Designing a minibinder for a bacterial DUF35 protein

The starting design is a 73-residue minibinder with a short strand and three helices, modelled against a bacterial DUF35 domain-containing protein.

Target: MSYFRAIDPFPLESADQNKLHEFYEYLAADRLVTSCCRHCRRLSWPPRGFCPECVSDEFEWVDLPHEGTVHGFSVQDTGVPAGFQAPLCFAIVKVGGLRIFGPILGADPATLRVGSTVQFSPIRVADDSKGSARHLLAFRPGASAT

Starting binder: GNFRIYMDREQAKEFVDLGIESIEKISQAVVYKLLEDIILEELTEEEKEYYLKKLLKVIGKHKEEFKELGFYQ

Predicted starting complex, target first:
Amino acid sequence: MSYFRAIDPFPLESADQNKLHEFYEYLAADRLVTSCCRHCRRLSWPPRGFCPECVSDEFEWVDLPHEGTVHGFSVQDTGVPAGFQAPLCFAIVKVGGLRIFGPILGADPATLRVGSTVQFSPIRVADDSKGSARHLLAFRPGASAT
Amino acid sequence: GNFRIYMDREQAKEFVDLGIESIEKISQAVVYKLLEDIILEELTEEEKEYYLKKLLKVIGKHKEEFKELGFYQ
């Protein structure tokens, strides 16, 4: 079953939907990025089209480290979204000075713990309705954690 | 429930908050059911009202479409 078709009521990934569509292009290029305000230089997570402090809409994309540590997480044992397998982990992952929300894939939930090392590893999912490739934010266990 | 959490209640609030913003800004709506469940089962009654309204505002009218697509029953 295709992940995309089950959840595509919110196609935030296209240029004609919002200014943050490039985030998905960076995922496809294996880059973890976020927005940095050009005026005050604050980083935002999630990425934002405008700075809440300056009200400026001038931002740049900046790269983040790919390694993170688990701050807290959940495990869904049933009722997972179409295209995912149970058990499914979602976590707050500390990356640099930011706390990033996302799934951890390929982990044994019995061995995952707060403090575990994880790596940014975007996943390719089913193409969108226009046939374009889609990628989603995800993490996987670090080499020493597997 | 259908899930387990490995975080205290303050972390659960942060998880929900980041999850809702991730739905809005950069993530797919795939997590909305998990967030709804955490809100209802792990947060205080006062916190439930605030976060459930915040979640519903983000998913808006699309919740029925999720049911029709078979994403969540």
């Amino acid at each position: 079953m295709s992940y995309f078709r089950a959840i595509d009521p919110f196609p935030l990934e296209s240029a004609d939907q919002n200014k943050l569509h490039e985030f998905y292009e960076y995922l496809a290029a294996d880059r973890l990025v976020t927005s940095c305000c050009r005026h005050c230089r604050r980083l935002s997570w999630p990425p934002r089209g405008f700075c809440p402090e300056c009200v400026s809409d001038e931002f740049e994309w900046v790269d983040l480290p790919h390694e993170g540590t688990v701050h807290g997480f959940s495990v869904q044992d049933t009722g997972v979204p179409a295209g995912f397998q149970a058990p499914l982990c979602f976590a707050i992952v500390k990356v640099g000075g930011l706390r990033i929300f996302g799934p951890i894939l390929g982990a044994d939930p019995a061995t995952l713990r707060v403090g575990s090392t994880v790596q940014f590893s975007p996943i390719r999912v089913a193409d969108d309705s226009k046939g374009s490739a889609r990628h989603l934010l995800a993490f996987r266990p670090g080499a020493s954690a597997t | 429930g259908n899930f387990r959490i490995y975080m205290d209640r303050e972390q659960a609030k942060e998880f929900v908050d980041l999850g809702i913003e991730s739905i809005e800004k950069i993530s797919q709506a795939v997590v909305y059911k998990l967030l709804e469940d955490i809100i209802l089962e792990e947060l205080t009654e006062e916190e439930k009202e605030y976060y459930l309204k915040k979640l519903l505002k983000v998913i808006g009218k699309h919740k029925e479409e999720f049911k029709e697509l078979g994403f969540y029953q």

The binder's N-terminal segment runs alongside target residues Phe73 to Thr78, joined by backbone hydrogen bonds. Its first helix lays Phe15 and Leu18 against the target's sheet, while Glu14 and Glu21 form salt bridges with target Arg99 and Arg48. The second helix adds nonpolar contacts, and the third reaches target Pro9 and Phe10.

All structures and effects here come from prediction, and none has been tested experimentally. Each step mutates the reference, the best binder so far.

1. N2Y+G19S+V31I. Binder Asn2 hydrogen-bonds to target Asp77 and Thr78, Gly19 grazes target Phe101, and Val31 rests on target Phe90 and Phe101. The variant ranks far worse, with no reliable placement on the target. All three side chains grow, so crowding is possible, but the cause is unresolved.

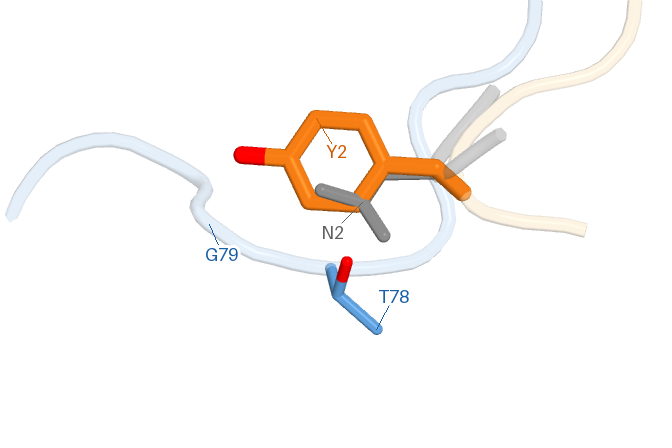
N2Y beside target Thr78 and Gly79, with the old side chain gray, the new one orange and target residues blue. In every panel, a dashed line is a polar contact in that particular model; the text goes by what most predictions agree on, which may be fewer bonds.

2. Q28M+V30G. Loop residue Gln28 brushes target Tyr24, and Val30 in the second helix contacts target Tyr3, Ile7 and Pro81. Predicted binding is improved, making this the new reference. Met28 reaches target Pro103 and Leu137, while Gly30 gives up most of valine's contacts. Methionine's flexible, nonpolar chain plausibly suits that greasy patch, though either mutation could contribute.

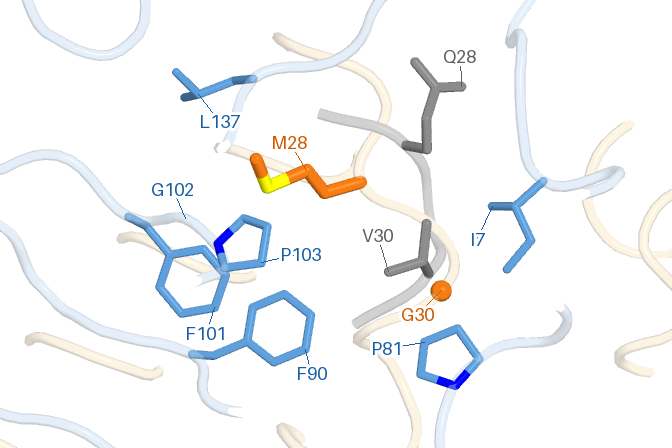
Q28M+V30G with target Ile7, Pro81, Pro103 and Leu137.

3. F3M+Y6M+F15R+E65L. Binder Phe3 skims the target strand, Tyr6 pairs with target Phe73, and Glu65 touches target Phe10. Phe15 nestles among target Ser74, Phe90, Ala91, Ile92 and Phe101. This set is predicted to impair binding severely, and no credible complex emerges. Putting arginine's charge in a largely hydrophobic site is a likely culprit.

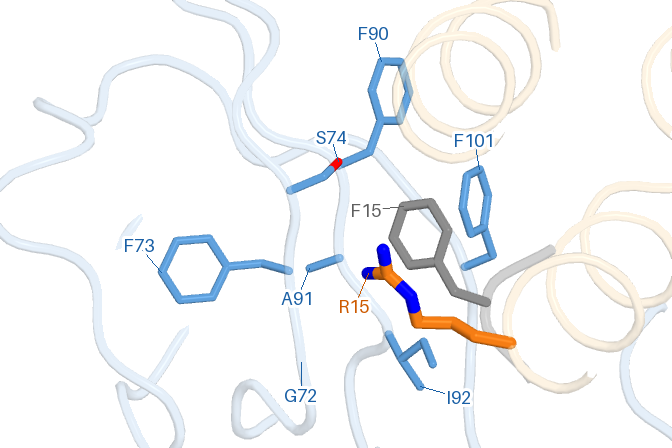
F15R laid onto the earlier pose, near target Phe90, Ile92 and Phe101.

4. Q11I+E14A+F15L+K25L. Along the first helix, Gln11 hydrogen-bonds to the backbone of target His71, Glu14 pairs with target Arg99, Phe15 covers the sheet, and Lys25 leans on target Pro46. The result ranks far worse, and its position is uncertain. Losing polar bonds and an aromatic ring together may be too much.

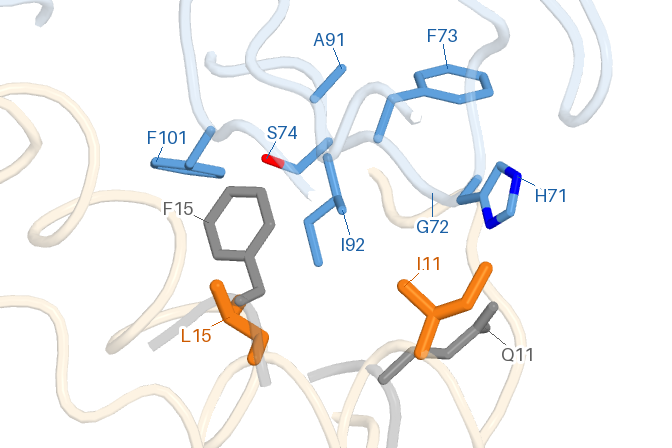
F15L and Q11I with target His71, Ile92 and Phe101.

5. V31R+L69Y. Binder Val31 sits against target Phe90 and Phe101, and Leu69 in the third helix meets target Ile7. Predicted binding is sharply reduced. Arg31 leaves the aromatic rings for target Pro81, and Tyr69 moves to target Pro11 and Gln17. A charged chain probably cannot replace valine on that nonpolar surface, although tyrosine may share the blame.

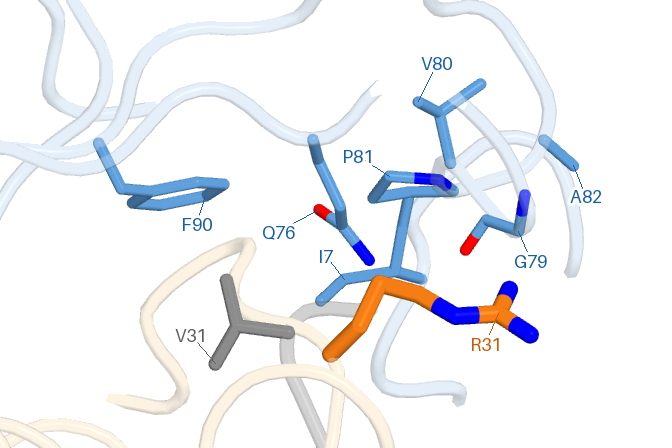
V31R among target Gln76, Pro81 and Phe90.

6. F15G+L69Y. The starting points are binder Phe15, on the target's sheet, and Leu69, beside target Ile7. The pair is predicted to be strongly deleterious. Gly15 hardly reaches target Ile92 and Phe101, Tyr69 finds no stable partner, and the binder shifts. Glycine likely leaves a cavity and weakens the helix, but L69Y again clouds the attribution.

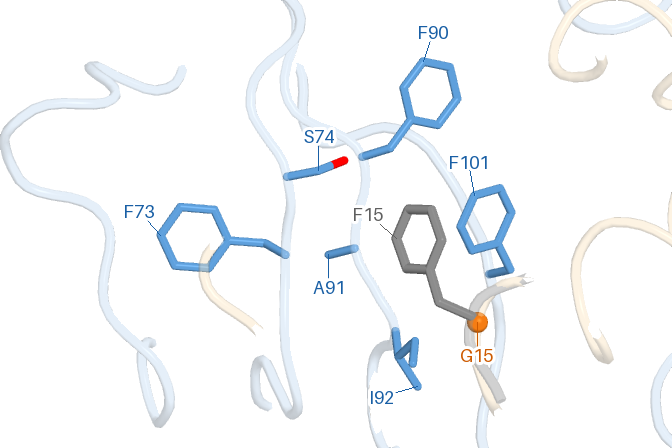
F15G facing target Phe90, Ile92 and Phe101.

7. I26L+S27G+F66Y. At the end of the first helix, Ile26 touches target Phe23. Binder Ser27 lies against target Tyr24 with a backbone hydrogen bond, and Phe66 contacts target Phe10. This variant ranks better and becomes the reference. Leu26 spans target Phe23, Trp45 and Pro46 and bonds through the backbone to Tyr24, while Gly27 and Tyr66 make only faint contact. Glycine may ease the turn, letting leucine settle into this aromatic patch.

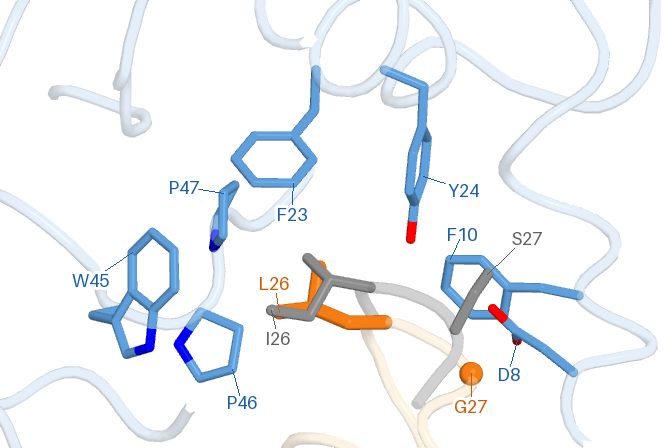
I26L+S27G with target Phe23, Tyr24, Trp45 and Pro46.

8. L26V+H62L+F71I. Binder Leu26 occupies that patch, His62 has no regular partner, and Phe71 grazes target Ala6, Pro81 and Ala82. Predicted binding is reduced. Val26 retains target Phe23 and Tyr24 but loses Trp45 and Pro46, and neither Leu62 nor Ile71 engages steadily. Valine may simply be too short.

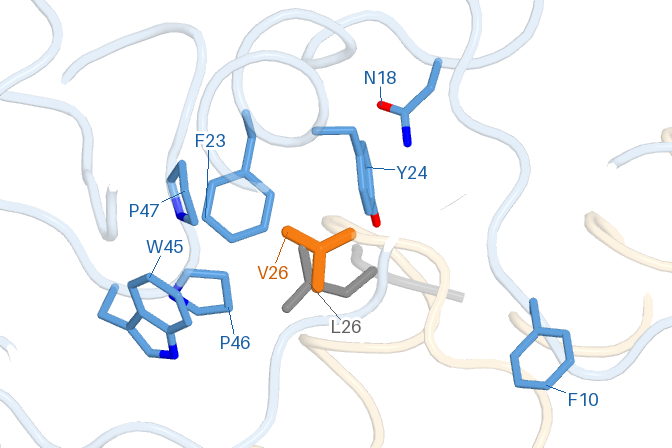
L26V near target Phe23, Trp45 and Pro46.

9. I5H+K25R+G30L+L34W. Binder Ile5 lightly touches target Phe73 and Ser74, and Lys25 meets target Pro46. In the second helix, Gly30 brushes target Ile7 and Pro81, while Leu34 covers target Ser74, Gln76 and Phe90. Predicted binding is essentially unchanged, so the reference stays. His5 and Trp34 hydrogen-bond to target Ser74, and Leu30 contacts target Pro81, Phe84 and Phe90. Arg25 bonds to the backbone of target Pro46 and Pro47 but sits near Arg48, whose like charge might offset these gains.

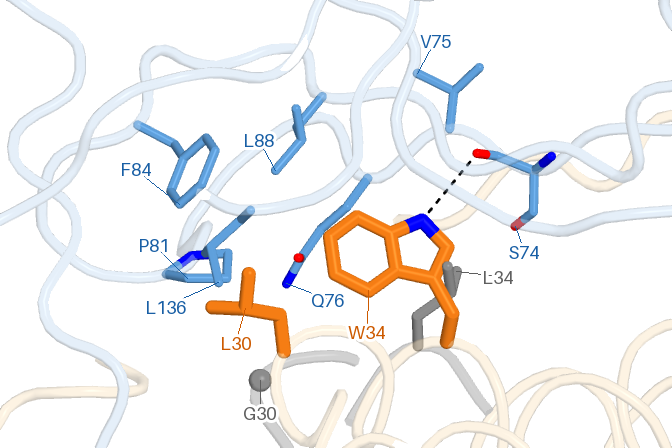
L34W and G30L with target Ser74, Gln76, Pro81 and Phe84.

10. L26N+L34Y. Binder Leu26 lies on target Phe23, Trp45 and Pro46, and Leu34 on target Ser74, Gln76 and Phe90. The combination ranks far worse. Tyr34 keeps its neighbors and adds hydrogen bonds to the target backbone, whereas Asn26 holds only a bond to target Tyr24. Since bulky tryptophan appeared tolerable at 34, lost hydrophobic contact at 26 is the likelier cause.

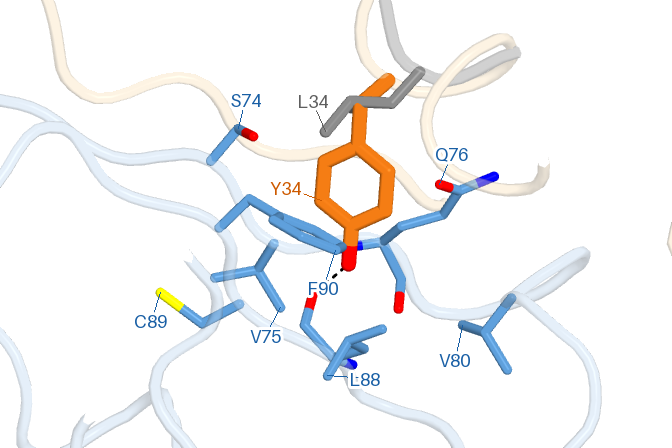
L34Y beside target Ser74, Gln76, Leu88 and Phe90.

11. E14D+E21K+S22L+A29V. Binder Glu14 and Glu21 pair with target Arg99 and Arg48, while Ser22 and Ala29 skim target Phe101 and Ile7. A large loss of binding is predicted. Asp14 keeps its salt bridge, Lys21 loses the other, and the binder moves, with Leu22 against target Phe101 and Val29 against target Pro9. Charge reversal near Arg48 or added bulk could be responsible.

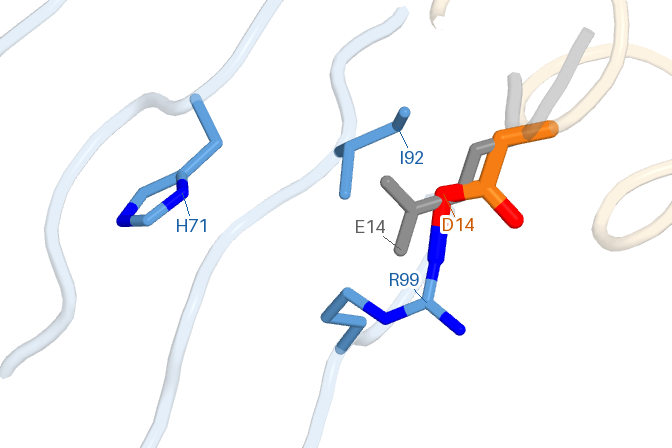
E14D with target His71, Ile92 and Arg99.

12. I5V+E21L. Binder Ile5 makes slight contact with target Phe73 and Ser74, and Glu21 touches target Pro46 while pairing with Arg48. The effect is predicted to be neutral, and the reference stands. Val5 behaves like isoleucine, and Leu21 keeps the proline contact without the salt bridge, suggesting that this charge pair is dispensable.

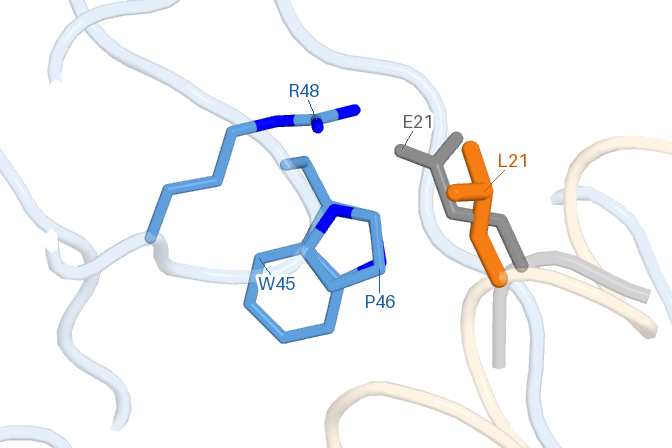
E21L beside target Trp45, Pro46 and Arg48.

13. F15P+E65L. Binder Phe15 sits on the sheet around target Phe90 and Ile92, while Glu65 now has no steady partner. The variant ranks far worse and cannot be placed reliably. Proline removes the aromatic ring and interrupts helical hydrogen bonding, making it the main suspect.

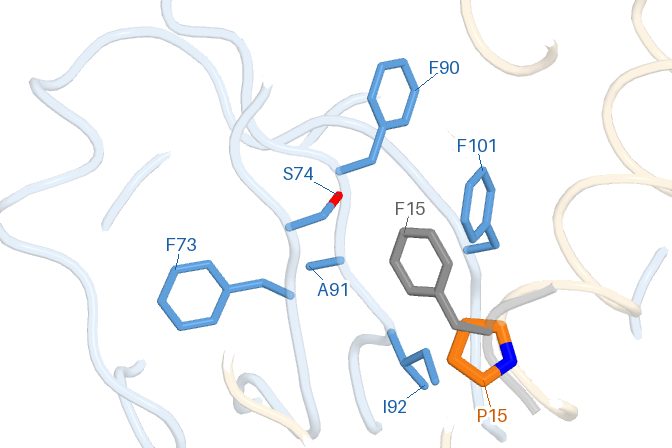
F15P laid onto the earlier pose, facing target Phe90, Ile92 and Phe101.

14. I5L+L18T+L26Y+G27S. Binder Ile5 grazes the target strand, Leu18 contacts target Ile92, Arg99 and Phe101, Leu26 fills the patch by target Trp45, and Gly27 brushes target Ile7 and Asp8. Predicted binding falls steeply. Leu5 and Ser27 meet target Ser74 and Asp8, but Thr18 retains only Phe101, and Tyr26 loses Trp45 and the bond to Tyr24. A poorer fit at both former leucines may explain the drop.

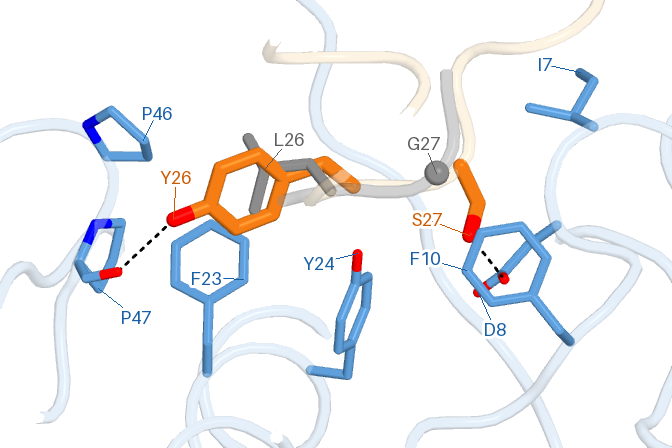
L26Y+G27S with target Asp8, Phe23, Pro46 and Pro47.

15. E14Q+A29Q. Binder Glu14 lies against target Ile92 and pairs with Arg99, while Ala29 scarcely reaches target Ile7. The variant ranks about level with the reference, which is retained. Gln14 loses the salt bridge and most of its contact, and Gln29 rests on Ile7. Either this bridge matters little or the new contact compensates.

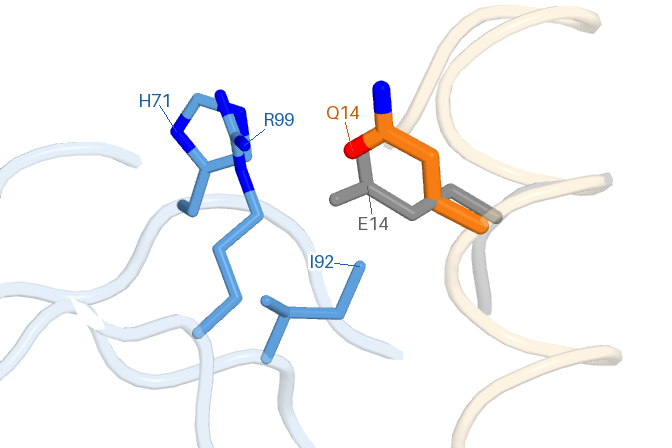
E14Q near target His71, Ile92 and Arg99.

16. Y6D+Y66L. Binder Tyr6 touches target Phe73 and pairs with its backbone, while Tyr66 grazes target Ala6. These mutations are predicted to impair binding greatly. Asp6 preserves both interactions, and Leu66 has no stable partner. The contacts do not explain the loss, though a charge beside a nonpolar ring could be costly.

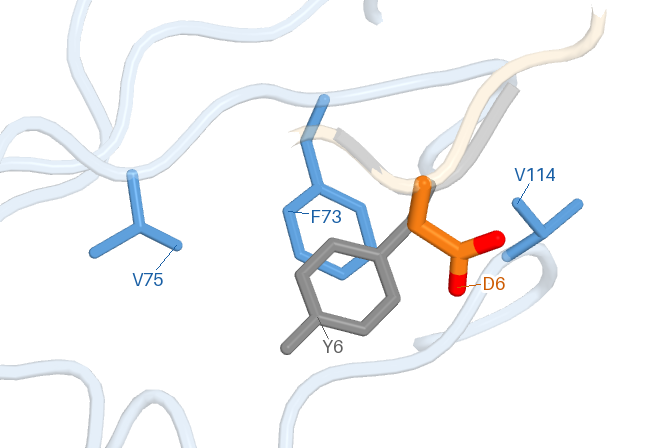
Y6D with target Phe73, Val75 and Val114.

17. F3Y+K25L+F71Y+Y72I. Binder Phe3 skims the target strand, Lys25 leans on target Pro46, Phe71 brushes target Ala6, Pro81 and Ala82, and Tyr72 has no steady contact. The set is predicted to be beneficial and is carried forward. The binder shifts, and Leu25 takes over from Leu26, contacting target Phe23, Trp45 and Pro47 and bonding through the backbone to Tyr24. Tyr71 hydrogen-bonds to the backbone of target Ala82, while Tyr3 and Ile72 remain peripheral. Leucine likely suits this patch better than lysine, but K25L is never tested alone and also appears in step 4's much poorer variant.

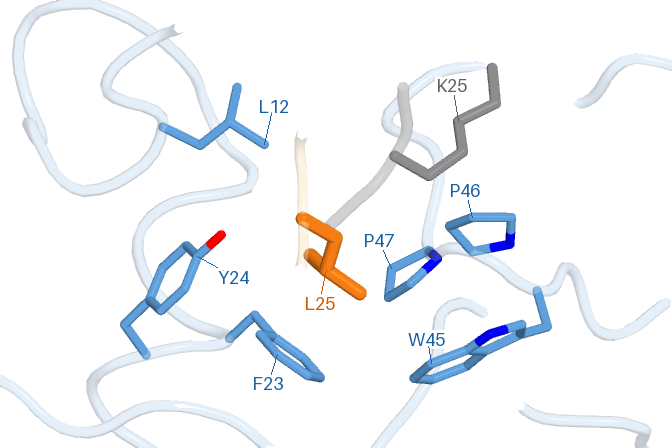
K25L, with the old binder laid onto the new pose, near target Phe23, Tyr24, Trp45 and Pro47.

This last design is the best overall and ranks far better than the start, with a confidently predicted interface. It combines the mutations of steps 2, 7 and 17.

Final binder: GNYRIYMDREQAKEFVDLGIESIELLGMAGVYKLLEDIILEELTEEEKEYYLKKLLKVIGKHKEEYKELGYIQ

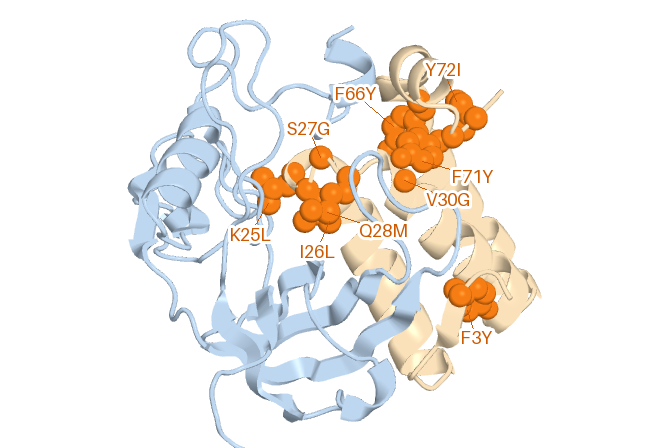
The final complex, with the target pale blue, the binder pale orange and side chains that differ from the start as orange spheres.

The predictions favor a binder that pairs with the target's strand and covers the nonpolar surfaces nearby. Binder Asn2, Arg4 and Tyr6 supply the backbone pairing. Phe15 appears central, since every variant replacing it ranks far worse, though always with other mutations. Binder Leu18, Val31 and Leu34 extend the hydrophobic cover around target Phe90 and Phe101.

They also favor leucine at binder position 25 or 26 against target Phe23 and Trp45. In the final pose Leu25 takes that role, Leu26 turns to target Phe101 and Leu137, and Met28 reaches target Pro81, Phe84, Phe90, Pro103 and Leu136. The salt bridges from binder Glu14 and Glu21 each seem negotiable.

The changes to avoid, judging from these combined mutations, are charges at binder positions 6, 15 and 31, glycine or proline at 15, and short or polar replacements for the leucines at 18 and 26. Extra hydrogen bonds do not by themselves ensure better predicted binding.